# Reading a nanobody interface, one substitution at a time

The starting design is a nanobody that lies across the strands and neighbouring loops of its target, a bacterial DUF2442 domain-containing protein. All structures and binding effects here are computed, not measured.

Starting design: QVQLVETGGGLVQPGGSLRLSCAASGFDLADNVTGWARQVPGKGLEWVSYILDEDLIFYQDSVKGRFTISRDNAKSTVYLQMNSLKPEDTAVYYCATISVKRGKGAQIASWGQGTQVTVSS

Target: MNPRVVTVIPHENYSLHILFDNNEWRVFDVKPYLERGIFKQLKNQDLFNTVVVNDGTVLWQNEADFCPDTLYELSIVLNELSEQNKR

A model of the two together, with the target as the first chain:
Amino acid sequence: MNPRVVTVIPHENYSLHILFDNNEWRVFDVKPYLERGIFKQLKNQDLFNTVVVNDGTVLWQNEADFCPDTLYELSIVLNELSEQNKR
Amino acid sequence: QVQLVETGGGLVQPGGSLRLSCAASGFDLADNVTGWARQVPGKGLEWVSYILDEDLIFYQDSVKGRFTISRDNAKSTVYLQMNSLKPEDTAVYYCATISVKRGKGAQIASWGQGTQVTVSS
């Protein structure tokens, strides 16, 4: 069973920095979804910033959400892919 | 109870430097995401940099290479060294912390009062 979301931080570039319950921080890019149905509304930054953790995944005020497996499987581990975080 | 107190803001010329400090109390720095956000005039609040854990630090692309975040756990203080400052860095800078909760519930974010940084010739 894939890890579940415990913390989410939205960013102005429509990425989510997510802590999963296996203690991994990952980045999930929401941009590919912003032209699809209810996700079009998330282009509004005020609405995008309403994201909260809900039942092991994320939920926006307009009731948009993701499958938690999608969030884990399609996210990128933050510390492996960022030059900013090299030791 | 969580308290965050920012210091170190001021007026500086382009190319100058400032060091912001955030004195933190009421929580364990190791159990929280702690860092800096800024309110740019005419824009919303944006994250600048935060410490996710001991080895993992986030920087916004526009400040990478110019700003350095660090913390001193013994003093419960988080620092932001800002070098090569530009007029677009003008903002109110807030120290902020987000608790990492295990289990159900909303994240709890706590914010300081902010410190003004103005970069102008």

Numbering runs sequentially along each chain and follows no antibody scheme. In the binder's CDR2, Tyr50 and Phe58 meet target His11 and His17, while Leu52 and Leu56 rest against target Trp25 and Leu78. CDR1 Val33 also touches target Trp25, and framework Trp47 covers target Ile9 and His11. CDR3 reaches target Thr7, Val8, Ile9, Leu19 and Asn23.

Each step is compared with the baseline, the best design so far.

## A106K

Q: Ala106 in CDR3 has no lasting contact with the target. What does A106K do to the strength of the complex?

A: It is predicted to strengthen it, and Lys106 joins the baseline. The lysine finds no steady partner either. Elsewhere, binder Val33 gains target Ile9 and binder Leu56 loses target Asn79, but these shifts offer no clear explanation.

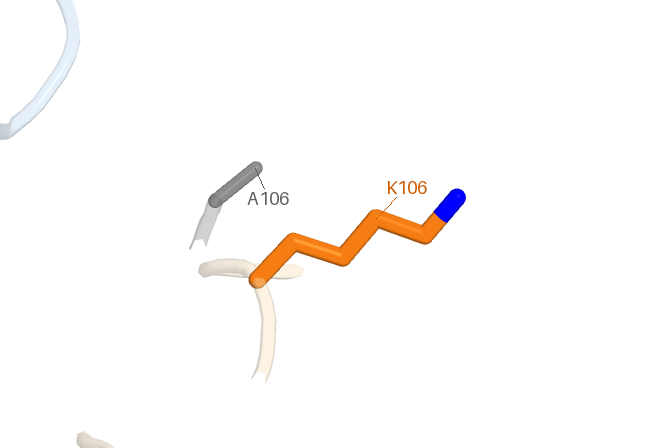
A106K, with the old side chain gray and the new one orange; target residues, blue in close-ups, are too distant to appear here. Throughout, dashed lines are the polar contacts of just the one model drawn; the text counts only contacts that most of the models share.

## Y50L

Q: Binder Tyr50 lies against target Ile9 and His11, and hydrogen-bonds to His11 and His17. Does Y50L make a better, worse or equivalent binder?

A: A far worse one, by prediction. The variant has no reliable placement on the target, probably because leucine supplies neither the aromatic ring nor the hydroxyl.

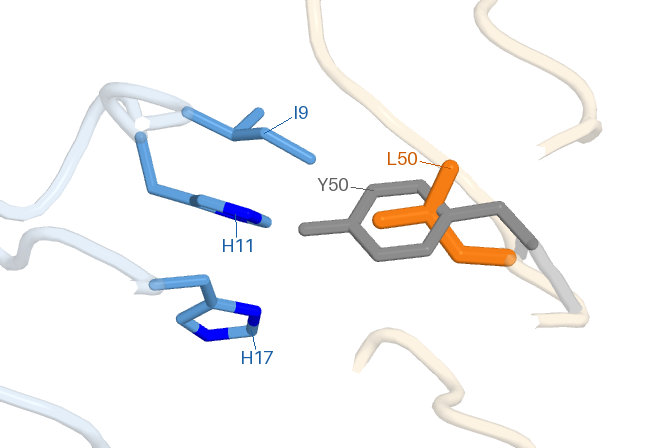
Y50L laid onto the earlier design's pose, with target Ile9, His11 and His17.

## S99N

Q: Ser99 in CDR3 only grazes target Thr7. What is your verdict on S99N: a help, a hindrance or neither?

A: A predicted help, so Asn99 is carried forward. It makes no persistent target contact, leaving the gain unexplained.

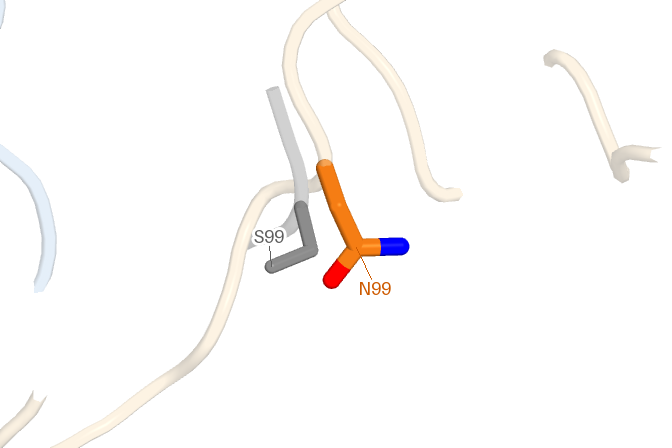
S99N, with no target residue near enough to draw.

## F58W

Q: Phe58 in CDR2 sits against target His11 and His17. Would F58W be a move backward?

A: No, a move forward in modelled binding, and Trp58 enters the baseline. It keeps both histidines and adds target Leu78, while binder Tyr50 now also presses against target His17. The larger ring system plausibly fills the space between the histidines and the leucine.

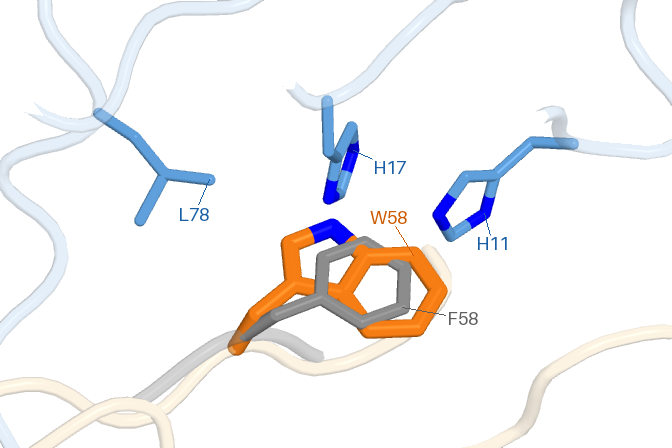
F58W with target His11, His17 and Leu78.

## Y50Q

Q: Binder Tyr50 now both leans on and hydrogen-bonds to target His11 and His17. Suppose Y50Q were present. Would this be a poorer binder?

A: Yes, a much poorer one is predicted, with no dependable bound arrangement. Glutamine can form hydrogen bonds, so polarity alone seems insufficient without tyrosine's rigid ring and reach.

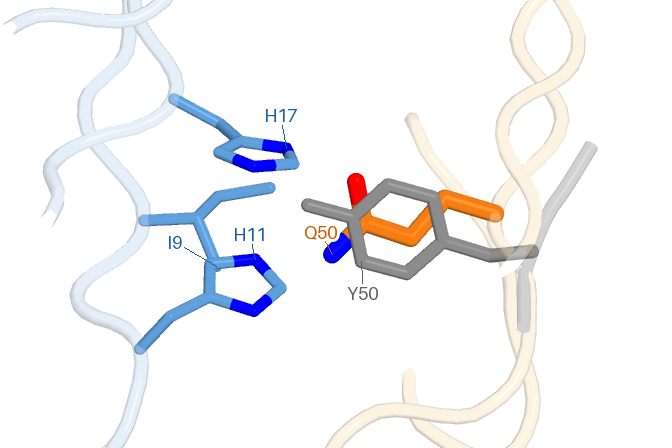
Y50Q with target Ile9, His11 and His17.

## Q107V

Q: Gln107 in CDR3 rests on target Thr7 and Val8. How does Q107V affect the strength of the complex?

A: Nothing notable changes in the prediction, so the baseline stands. Valine only brushes those residues, suggesting that close packing here contributes little.

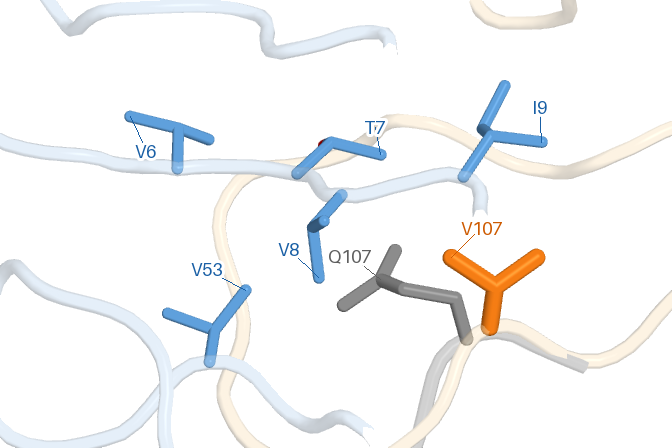
Q107V with target Val6, Thr7, Val8, Ile9 and Val53.

## L56F

Q: In the baseline, CDR2 Leu56 nestles against target Trp25, Leu78, Asn79 and Glu80. Evaluate L56F: better binder, worse binder or equivalent?

A: Far worse in computed binding. Phenylalanine retains only target Trp25 and Leu78, and binder Leu52 loses its hold on Trp25. A broad, flat ring apparently fits poorly where branched leucine sits, although both are hydrophobic.

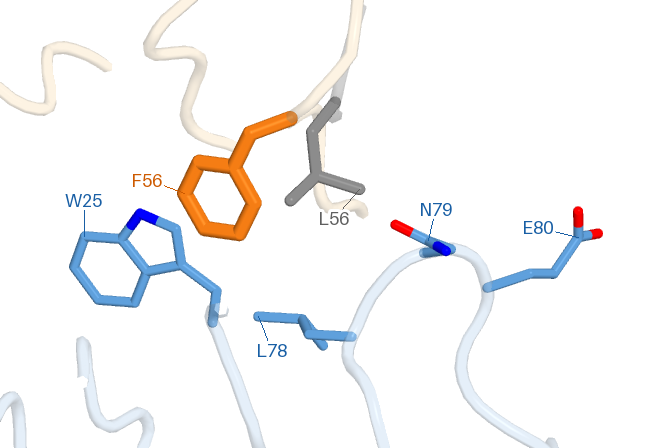
L56F with target Trp25, Leu78, Asn79 and Glu80.

## G103K

Q: Gly103 in CDR3 skims target Val6 and Val53. Is G103K a help, a hindrance or neither?

A: Neither, really, as modelled, and glycine stays. Lysine finds no regular partner on the target, so its charge probably goes unused.

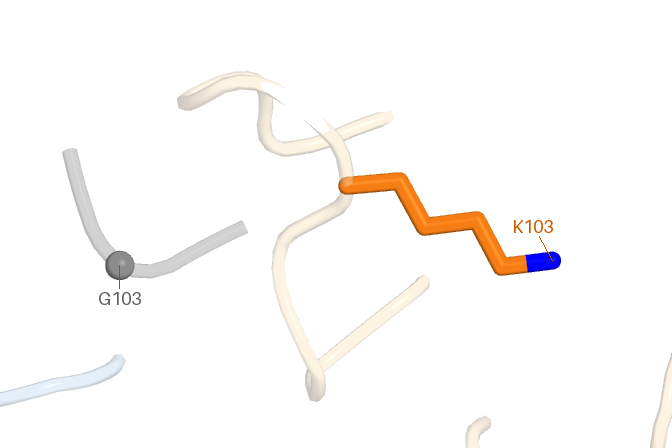
G103K, with the old binder laid onto the new pose and no target residue near enough to draw.

## G103H

Q: Binder Gly103 still lightly touches target Val6 and Val53. Would G103H set the binder back?

A: No, predicted binding stands about still, and the baseline is unchanged. Histidine makes the same faint contacts. This position seems to have room for a side chain but little to offer one.

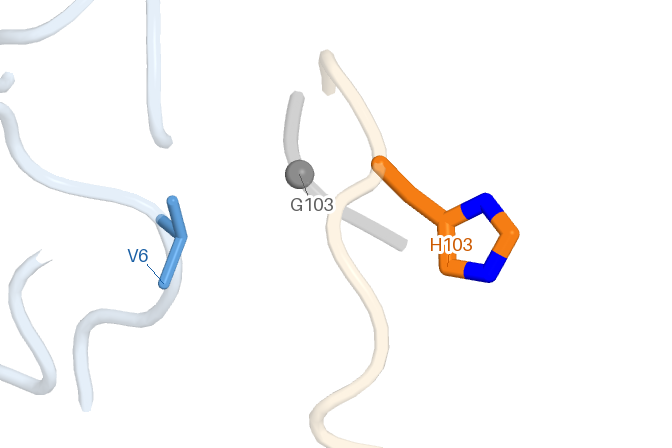
G103H with target Val6.

## K104A

Q: Lys104 in CDR3 also has only glancing contact with target Val6 and Val53. With K104A present, would binding suffer?

A: No, it is expected to be about as good as before, and the substitution is not kept. Alanine has no sustained target contact, which suggests that the lysine adds little.

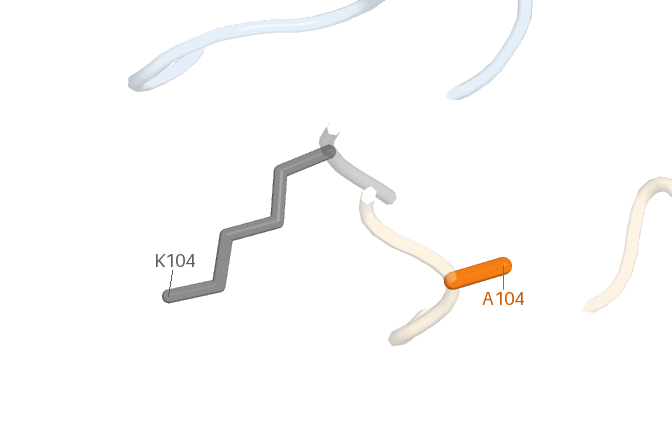
K104A, with the old binder laid onto the new pose and no target residue within drawing range.

## D55S

Q: Asp55 in CDR2 brushes target Leu81, Ser82 and Asn85. What does D55S do to the complex?

A: It weakens it in the prediction. Serine keeps faint contact with target Ser82 and Asn85 but loses Leu81. The missing negative charge may matter, though such light contacts cannot settle the cause.

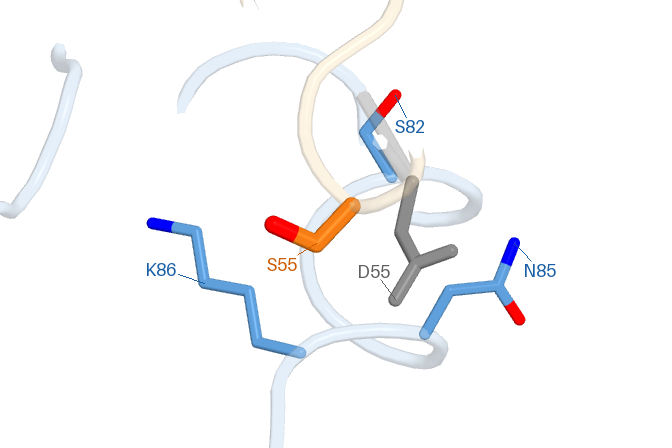
D55S with target Ser82, Asn85 and Lys86.

## W58Q

Q: Binder Trp58 spans target His11, His17 and Leu78. How would you rate W58Q: better, worse or equivalent?

A: Far worse for predicted binding, and no convincing complex emerges. Glutamine presumably cannot replace the wide aromatic surface that covers these residues.

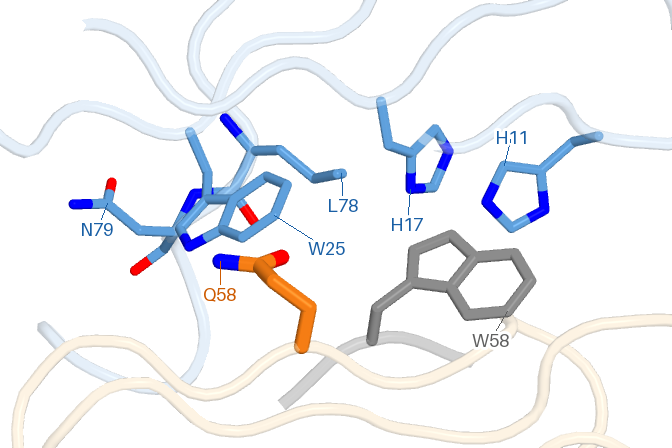
W58Q with target His11, His17, Trp25, Leu78 and Asn79.

## D55N

Q: Binder Asp55 sits just within reach of target Leu81, Ser82 and Asn85. Your verdict on D55N: help, hindrance or neither?

A: A large hindrance, as computed. Asparagine only grazes target Glu80 and Leu81. It resembles aspartate in shape but, like serine, is neutral, which again points toward charge. The contacts do not explain why its penalty is larger.

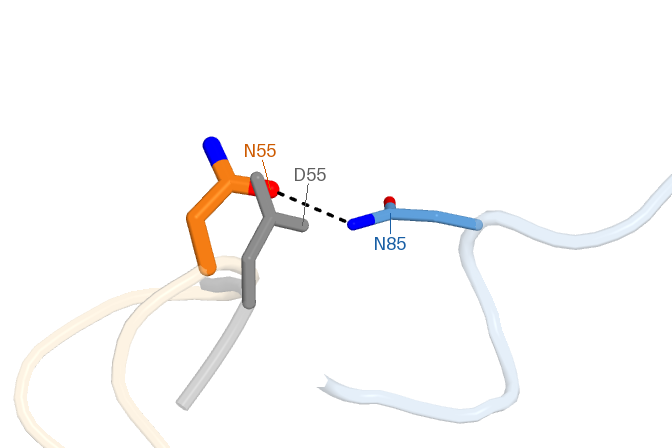
D55N with target Asn85.

## K104E

Q: Binder Lys104 scarcely reaches target Val6 and Val53. Would the charge reversal K104E lose ground?

A: No, predicted binding holds about level, and lysine remains. Glutamate lies against target Asn54 and hydrogen-bonds to the backbone of target Asp55. Separately, the binder's own Asp55 gains a backbone-to-backbone hydrogen bond with target Ser82. These polar contacts may only repay the cost of displacing water.

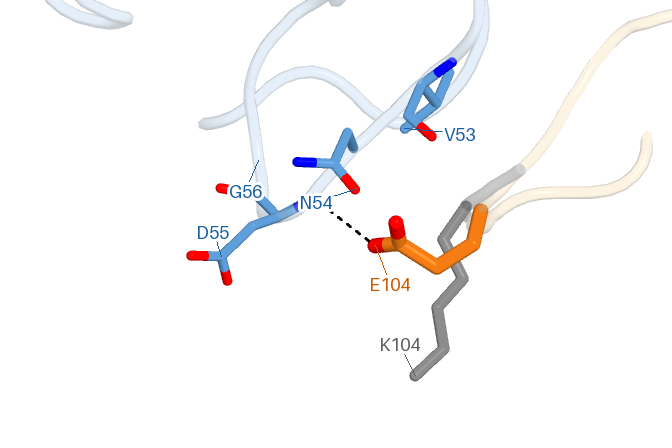
K104E with target Val53, Asn54, Asp55 and Gly56.

## W58T

Q: Binder Trp58 covers target His11, His17 and Leu78. Suppose W58T were made. Would the nanobody bind less well?

A: Yes, far less well by prediction, and its position on the target becomes uncertain. Threonine is probably too small to span this patch and, like glutamine, lacks a ring.

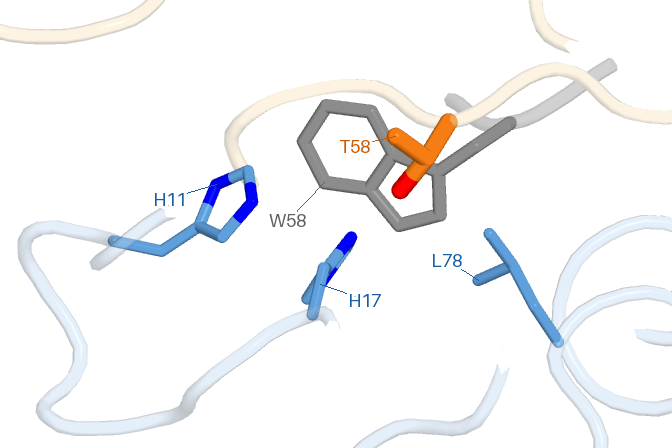
W58T with target His11, His17 and Leu78.

## Y50M

Q: Binder Tyr50 engages target His11 and His17 through packing and hydrogen bonds. What does Y50M do to the strength of the complex?

A: It is predicted to weaken it greatly, leaving no trustworthy binding geometry. Methionine offers hydrophobic bulk but, like leucine and glutamine, seems unable to replace a ring that carries a hydroxyl.

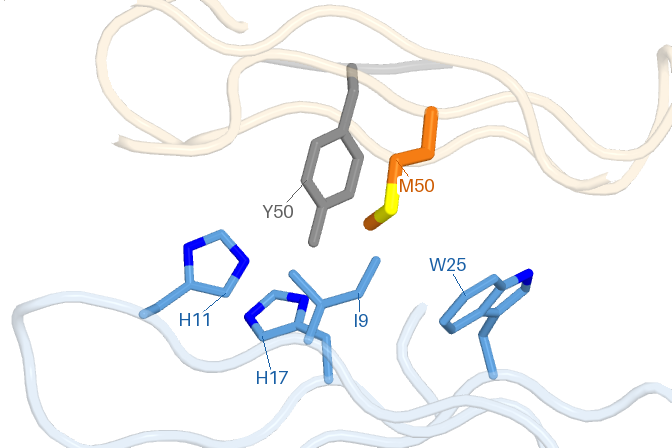
Y50M with target Ile9, His11, His17 and Trp25.

## The resulting design

The best design carries A106K, S99N and F58W. It is predicted to bind far better than the starting design, with moderate confidence in the modelled interface.

Final design: QVQLVETGGGLVQPGGSLRLSCAASGFDLADNVTGWARQVPGKGLEWVSYILDEDLIWYQDSVKGRFTISRDNAKSTVYLQMNSLKPEDTAVYYCATINVKRGKGKQIASWGQGTQVTVSS

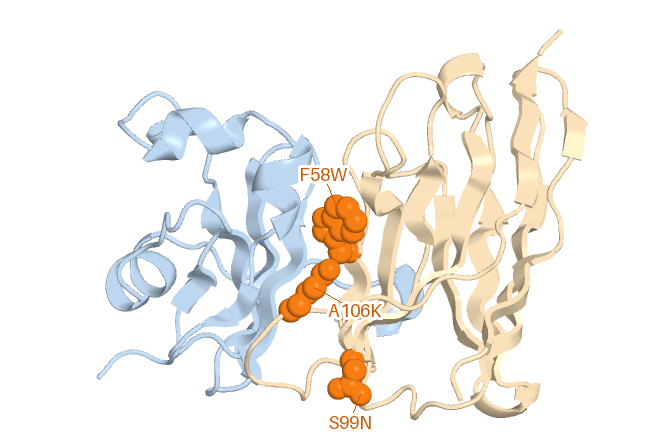
The whole final complex, with the target pale blue, the binder pale orange and the side chains changed by A106K, S99N and F58W as orange spheres.

## What this target wants from a binder

The predictions favor aromatic side chains against target His11 and His17: tyrosine at binder position 50 for packing and hydrogen bonds, and tryptophan at 58, which also reaches target Leu78. Nearby, they favor leucine at binder position 56, alongside Leu52 on target Trp25 and Leu78, and aspartate at 55, possibly for its charge.

In CDR3 they favor Asn99 and Lys106, for unclear reasons, although Lys106 does touch target Val52 in the final model. Binder positions 103, 104 and 107 tolerate the substitutions tried without notable gain. Binder Val33, Trp47, Leu52, Ile98 and Val100 also line the interface, but their preferences are untested.

The predictions argue against replacing the rings at 50 or 58 with nonaromatic side chains, putting phenylalanine at 56, or exchanging the binder's Asp55 for neutral serine or asparagine.